# Mutating an antibody Fv against a PadR-family regulator

The target is the transcription regulator PadR N-terminal domain-containing protein from Lactobacillales: MNNSQLLKGTLEGCVLAILNTKEVYGYELVYLLRQKGFNQVVGGTIYPLLQKLERQGCVTSIKRPSEDGPDRKYYTLTAKGQQQLAQFDKEWQTLTTIVADLLHTNQEEQE

The starting Fv, numbered sequentially along each chain: VH: QVQLQQSGTELVMPGASVKMSCKASGYSFKYYEMHWVKQRPGQGLEWIGSIYLLEDGISHNEKFKGKATLTVDESSSTAYMQLSSLTSEDSAVYFCSRYDPDEGFADYWGQGTSVTVSS VL: DIVLTQSPAILSVSPGERVSFSCRASQNIINTVHWYQQRTNESPRLIIKYAKTLASGIPSRFSGSGSGTDFTLSINSVESEDIADYYCQQYYTLPMTFGGGTKLELK

All structures and binding effects described here are computed predictions, not measurements.

## 1. Heavy-chain Y31F+L54Q

With Y31F+L54Q, the modelled interaction hardly changes, so the starting Fv remains the working design. Heavy-chain Phe31 still lies against target Asp68, Gly69, Pro70 and Arg72, but lacks the tyrosine's hydrogen bond to Asp68. Heavy-chain Gln54 gives up leucine's faint contact with target Arg72. Both lost contacts appear dispensable.

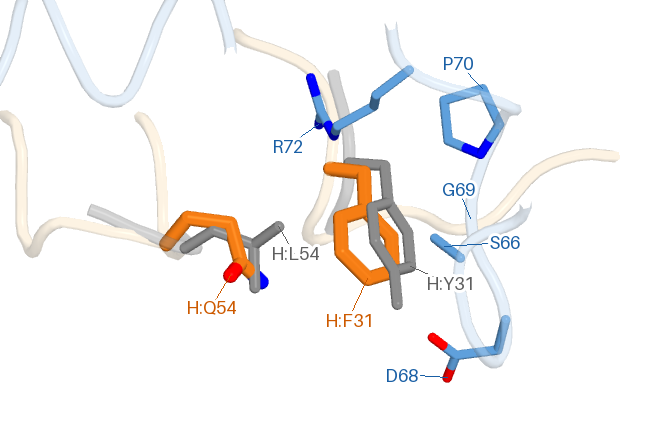
Heavy-chain Y31F+L54Q near target Asp68, Gly69, Pro70 and Arg72, with old side chains gray, new ones orange and target residues blue. Each close-up shows one of several predicted models, with close polar atoms joined by dashes; the text goes by what most predictions agree on, which may be fewer bonds.

## 2. Heavy-chain Y32F

Y32F leaves the modelled interaction about the same and is not kept. Either ring rests on target Pro70, so the hydroxyl seems to add little.

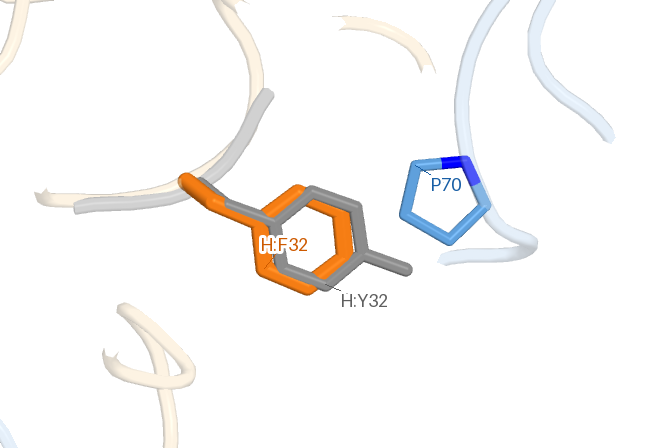
Heavy-chain Y32F beside target Pro70.

## 3. Heavy-chain Y52D and light-chain T32S+Y91F+T93V

The modelled interaction gets weaker with these four mutations, which are dropped. Heavy-chain Asp52 gains a hydrogen bond to target Tyr27 but loses the one to Arg72. Light-chain Val93 trades hydrogen bonds to target Asn3 and Gln40 for packing on Gln40, while light-chain Ser32 and Phe91 preserve the old contacts. No single mutation can be blamed.

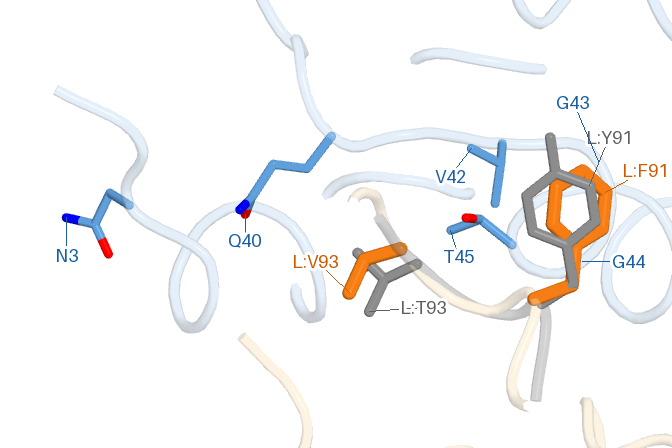
Light-chain Y91F+T93V with target Asn3, Gln40, Val42 and Gly44.

## 4. Heavy-chain E55Y+E103K

E55Y+E103K makes the modelled interaction stronger and becomes the working design. Like the glutamate, heavy-chain Tyr55 hydrogen-bonds to target Tyr25 and touches target Tyr27 and Tyr31, but it also packs against Tyr25. A ring plausibly suits this aromatic patch. Heavy-chain position 103 stays on target Tyr47 despite its reversed charge, and either mutation could supply the gain.

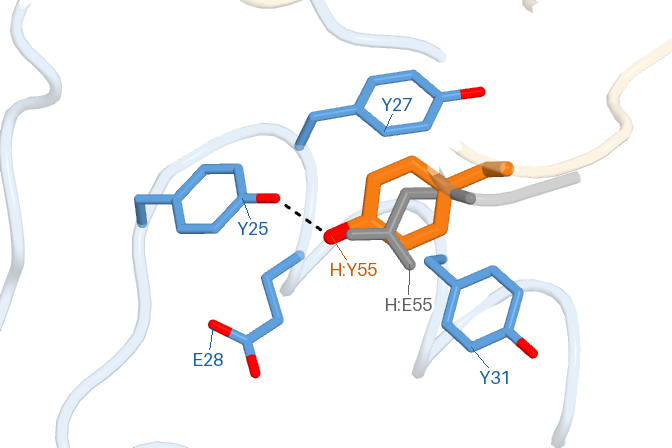
Heavy-chain E55Y among target Tyr25, Tyr27, Glu28 and Tyr31.

## 5. Heavy-chain Y55H

After Y55H the modelled interaction holds level, and tyrosine stays. Histidine reproduces its contacts with the target's tyrosines and also reaches Glu28, suggesting that a smaller ring able to hydrogen-bond can do the same job.

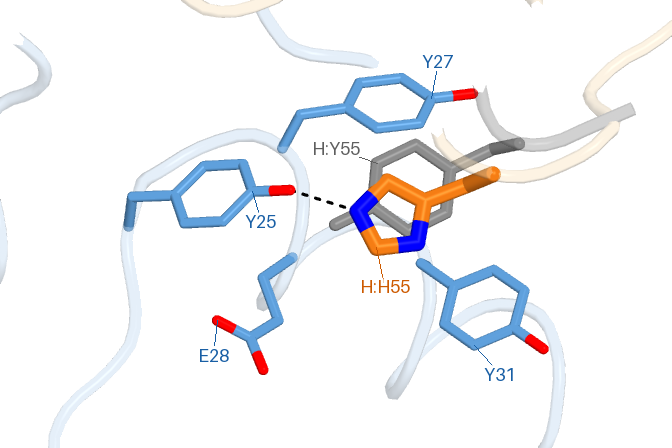
Heavy-chain Y55H with target Tyr25, Tyr27, Glu28 and Tyr31.

## 6. Light-chain T93P

T93P makes the modelled interaction far weaker and is discarded. Light-chain Thr93 hydrogen-bonds to the backbone of target Gln40, but the mutant cannot be placed reliably, so its contacts are unknown. Light-chain Tyr92 and Leu94 both bond to the target through their backbones, and proline may distort that stretch.

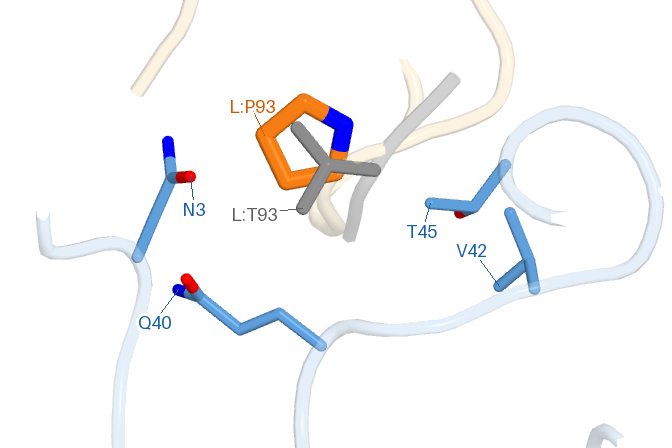
Light-chain T93P laid onto the working design's pose, near target Asn3, Gln40, Val42 and Thr45.

## 7. Heavy-chain F105N

The modelled interaction weakens with F105N, so phenylalanine stays. Neither residue makes lasting contact with the target, and the contacts do not explain the result. The ring may support the shape of CDR-H3.

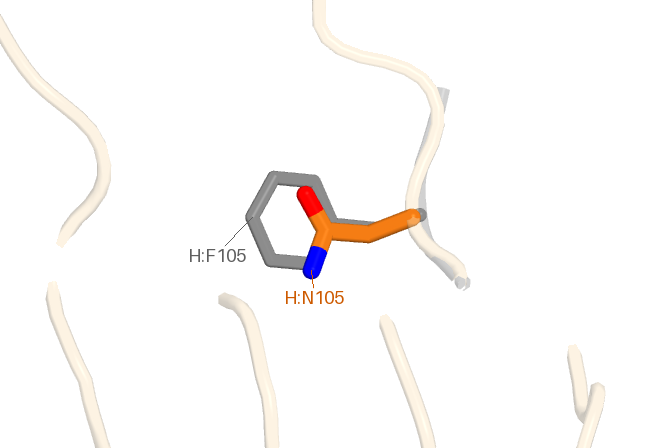
Heavy-chain F105N, with no target residue close enough to draw.

## 8. Heavy-chain Y31L+Y55W and light-chain T93N+L94V

This combination gives a weaker modelled interaction and is set aside. Heavy-chain Leu31 touches only target Gly69, where tyrosine also covers Asp68, Pro70 and Arg72. Light-chain Asn93 loses the hydrogen bond to target Gln40, and light-chain Val94 no longer reaches target Val42. Heavy-chain Trp55 keeps the tyrosine's contacts, so the other mutations are likelier causes, though none is isolated.

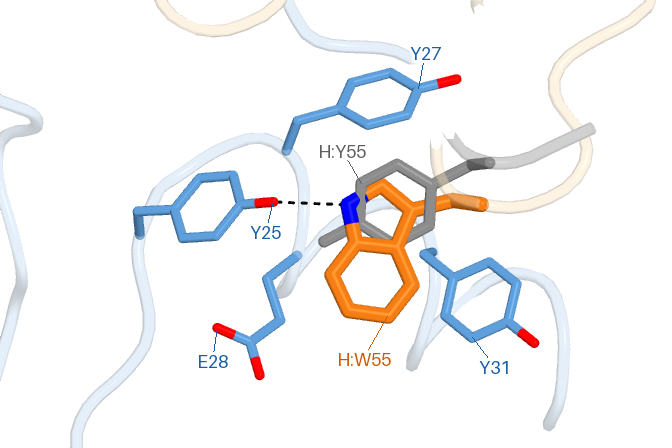
Heavy-chain Y55W with target Tyr25, Tyr27, Glu28 and Tyr31.

## 9. Heavy-chain Y55I and light-chain Y91W

Together these make the modelled interaction much weaker, and neither is kept. No trustworthy complex emerges. Heavy-chain Ile55 has no ring or hydroxyl to offer the target's tyrosines, while light-chain Trp91 may be too bulky for tyrosine's place against target Val42. Either could be responsible.

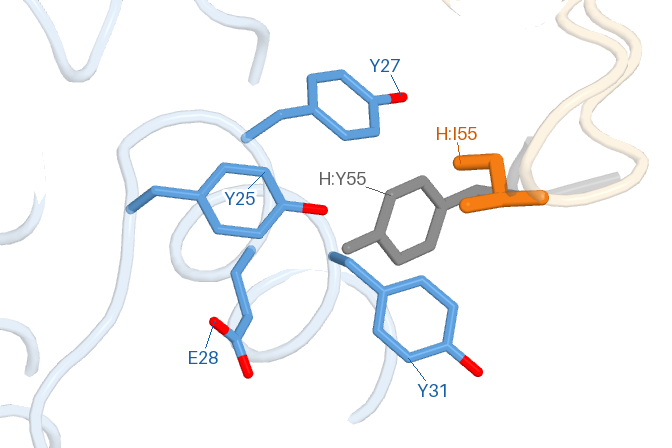
Heavy-chain Y55I laid onto the working design's pose, near target Tyr25, Tyr27, Glu28 and Tyr31.

## 10. Light-chain Y91I

With Y91I alone, the modelled interaction gets far weaker, and tyrosine is retained. The binding geometry again becomes uncertain. A flat ring against target Val42 may provide a fit that branched isoleucine cannot.

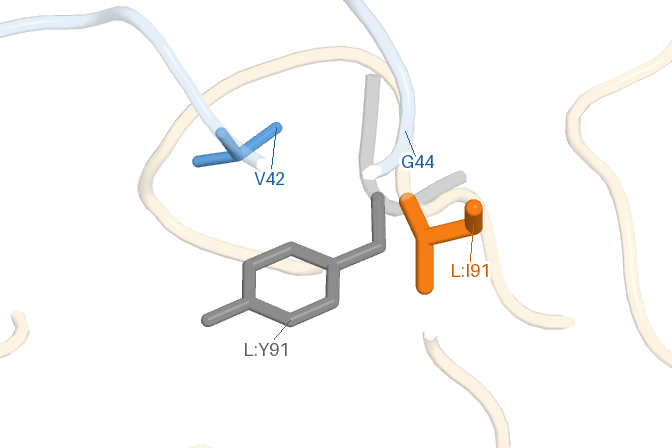
Light-chain Y91I beside target Val42 and Gly44.

## 11. Heavy-chain L54Q+S59W and light-chain Y91F+Y92S

The modelled interaction comes out weaker for this mutant, which is not adopted. Heavy-chain Gln54 gains hydrogen bonds to target Tyr25 and Arg72, and heavy-chain Trp59 settles against target Arg34. Light-chain Phe91 stays on target Val42. Light-chain Ser92 keeps the backbone hydrogen bond to target Thr45 but loses the ring's packing there, a loss that may outweigh the additions.

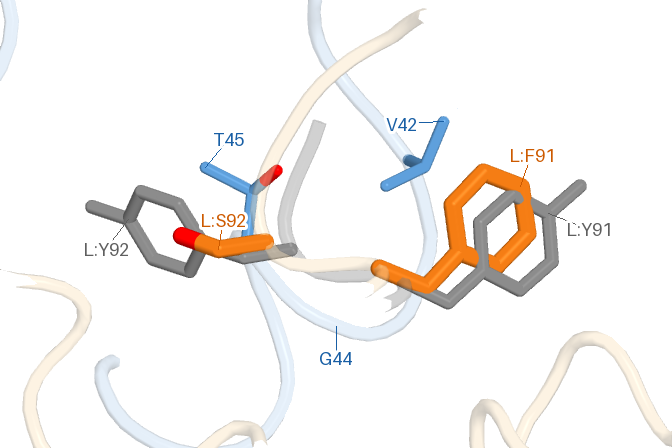
Light-chain Y91F+Y92S with target Val42, Gly44 and Thr45.

## 12. Light-chain Y50K+T93V

Y50K+T93V sharply weakens the modelled interaction and is dropped. Light-chain Tyr50 lies against target Tyr47 and Pro48, whereas lysine finds no stable partner. Light-chain Val93 loses the hydrogen bond to target Gln40 and only grazes the surface. The missing ring is a reasonable suspect, but it is not tested alone, and several heavy-chain contacts also shift.

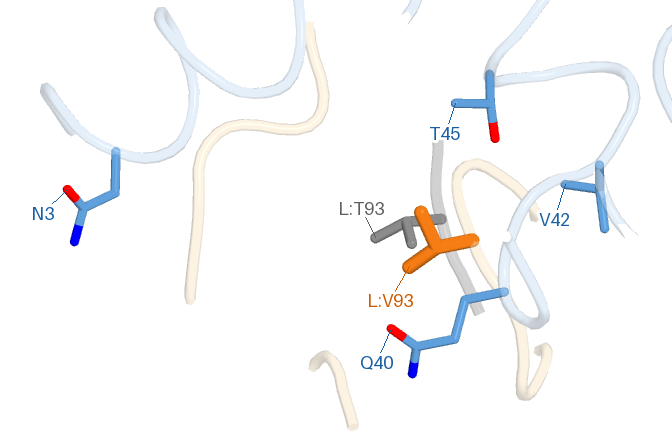
Light-chain T93V near target Asn3, Gln40, Val42 and Thr45.

## 13. Heavy-chain Y31D+Y52R

Y31D+Y52R has little effect on the modelled interaction, and the working design stands. Heavy-chain Asp31 exchanges much of the ring's packing for a salt bridge with target Arg72. Heavy-chain Arg52 adds hydrogen bonds to target Tyr27 but brings positive charge close to target Arg34. Gains and costs may cancel.

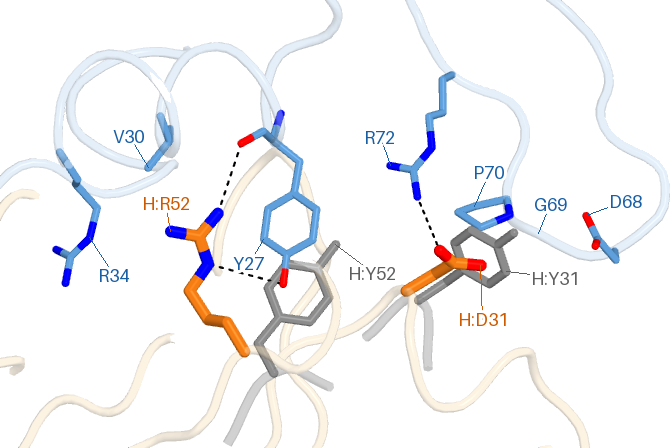
Heavy-chain Y31D+Y52R with target Tyr27, Arg34, Pro70 and Arg72.

## 14. Light-chain T93I

The modelled interaction gets stronger with T93I, which joins the working design. Isoleucine packs against target Gln40 in place of threonine's hydrogen bond, and light-chain Tyr92 gains a backbone-to-backbone hydrogen bond with target Thr45. The larger nonpolar side chain may seat the loop better. The similar valine appears only alongside other mutations, so its own effect is unknown.

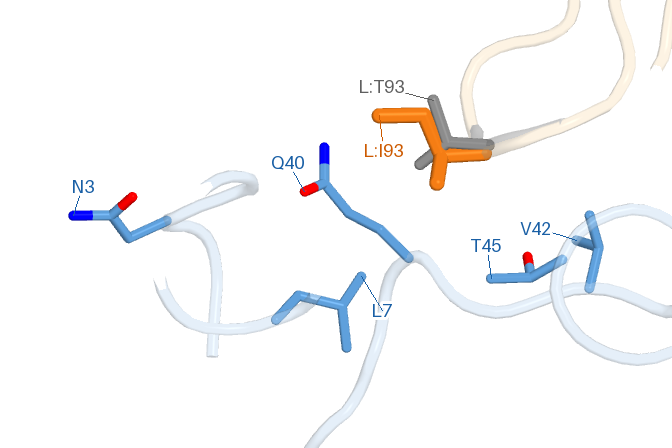
Light-chain T93I with target Asn3, Leu7, Gln40, Val42 and Thr45.

## 15. Heavy-chain L54E+D102M and light-chain I30V+N31S

These four mutations strengthen the modelled interaction, and all are carried forward. Heavy-chain Met102 replaces aspartate's hydrogen bond to the target Tyr27 backbone with packing across Gly26, Tyr27, Gly43, Ile46 and Tyr47, a largely nonpolar surface that should suit flexible methionine. Heavy-chain Glu54 forms a salt bridge with target Arg72, which leucine only brushes.

Light-chain positions 30 and 31 have little target contact before or after. The heavy-chain pair therefore seems the likelier source of the gain, although nothing isolates it. Some contacts are lost too, including the hydrogen bond from heavy-chain Tyr55 to target Tyr25.

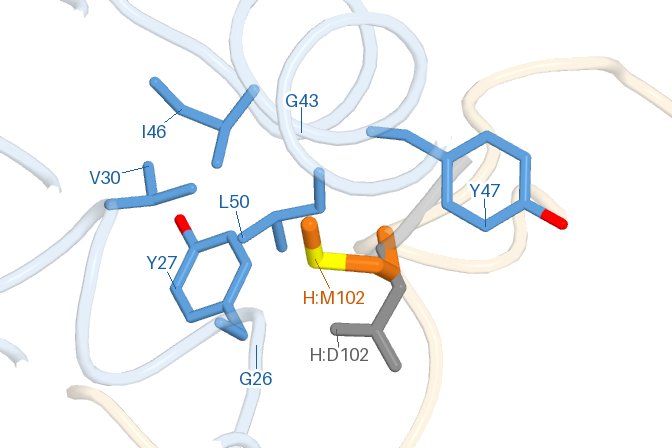
Heavy-chain D102M among target Gly26, Tyr27, Gly43, Ile46 and Tyr47.

## 16. Heavy-chain Y52E

With Y52E the modelled interaction is essentially unchanged, so tyrosine remains. Glutamate also lies against target Tyr27, suggesting that this contact does not require a ring.

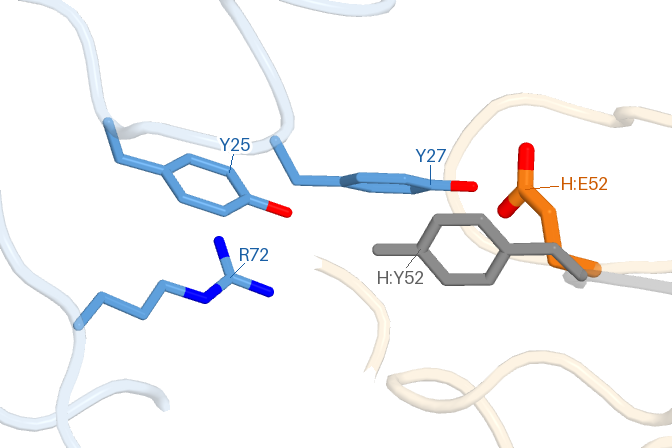
Heavy-chain Y52E near target Tyr25, Tyr27 and Arg72.

## 17. Heavy-chain P101L+D107E

P101L+D107E yields a weaker modelled interaction and is not kept. Heavy-chain Leu101 touches target Tyr27 as proline does, and heavy-chain position 107 has no lasting target contact either way. Elsewhere, heavy-chain Ser28 loses its hold on target Asp68. The local contacts do not explain the drop, though removing proline may loosen CDR-H3.

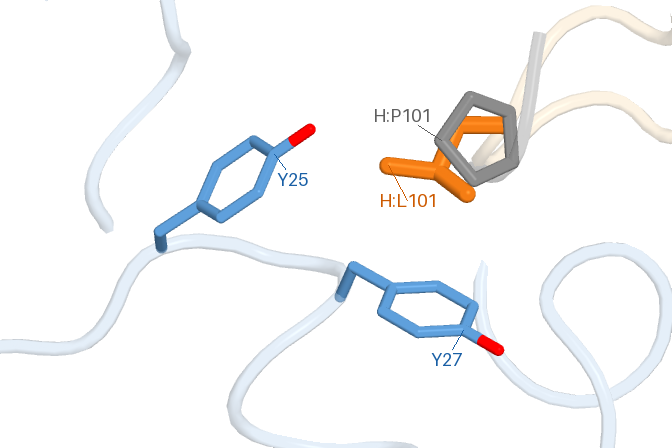
Heavy-chain P101L beside target Tyr25 and Tyr27.

## The resulting design and what the target favors

The best design is mutant 15, which carries heavy-chain L54E+E55Y+D102M+E103K and light-chain I30V+N31S+T93I. Its modelled interaction is far stronger than that of the starting Fv, and its interface is predicted with confidence.

Its sequence: VH: QVQLQQSGTELVMPGASVKMSCKASGYSFKYYEMHWVKQRPGQGLEWIGSIYLEYDGISHNEKFKGKATLTVDESSSTAYMQLSSLTSEDSAVYFCSRYDPMKGFADYWGQGTSVTVSS VL: DIVLTQSPAILSVSPGERVSFSCRASQNIVSTVHWYQQRTNESPRLIIKYAKTLASGIPSRFSGSGSGTDFTLSINSVESEDIADYYCQQYYILPMTFGGGTKLELK

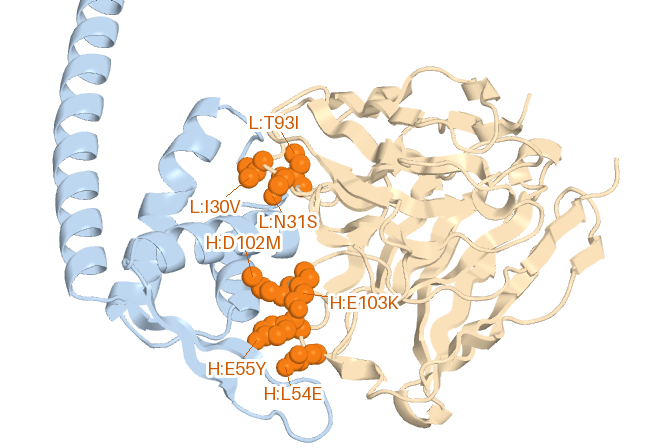
The whole final complex, with the target pale blue, the binder pale orange and side chains that differ from the start as orange spheres.

On the heavy chain, the predictions favor a ring with a polar group, tyrosine or histidine, at position 55 against the target's tyrosine patch. As part of one combination, they also favor methionine at 102 on the surface between target Tyr27 and Tyr47, and glutamate at 54 facing target Arg72. Heavy-chain position 31 covers the target loop around Gly69 with an aromatic ring, though aspartate is tolerated there when paired with heavy-chain Arg52. Heavy-chain position 32 accepts phenylalanine, and 52 accepts glutamate.

On the light chain, they favor keeping the rings at 50, 91 and 92, which meet target Tyr47 and Pro48, Val42, and Thr45 respectively. Light-chain Ile93 and Leu94 supply nonpolar packing around target Gln40, while the backbone of their loop hydrogen-bonds to target Gln40 and Thr45.

The clearest things to avoid are proline at light-chain 93, isoleucine at light-chain 91 and asparagine at heavy-chain 105, each of which weakens predicted binding on its own. Lysine at light-chain 50 and serine at light-chain 92 are also suspect, though seen only in combinations. Overall, the predictions favor adding nonpolar packing while preserving the backbone hydrogen bonds of CDR-L3.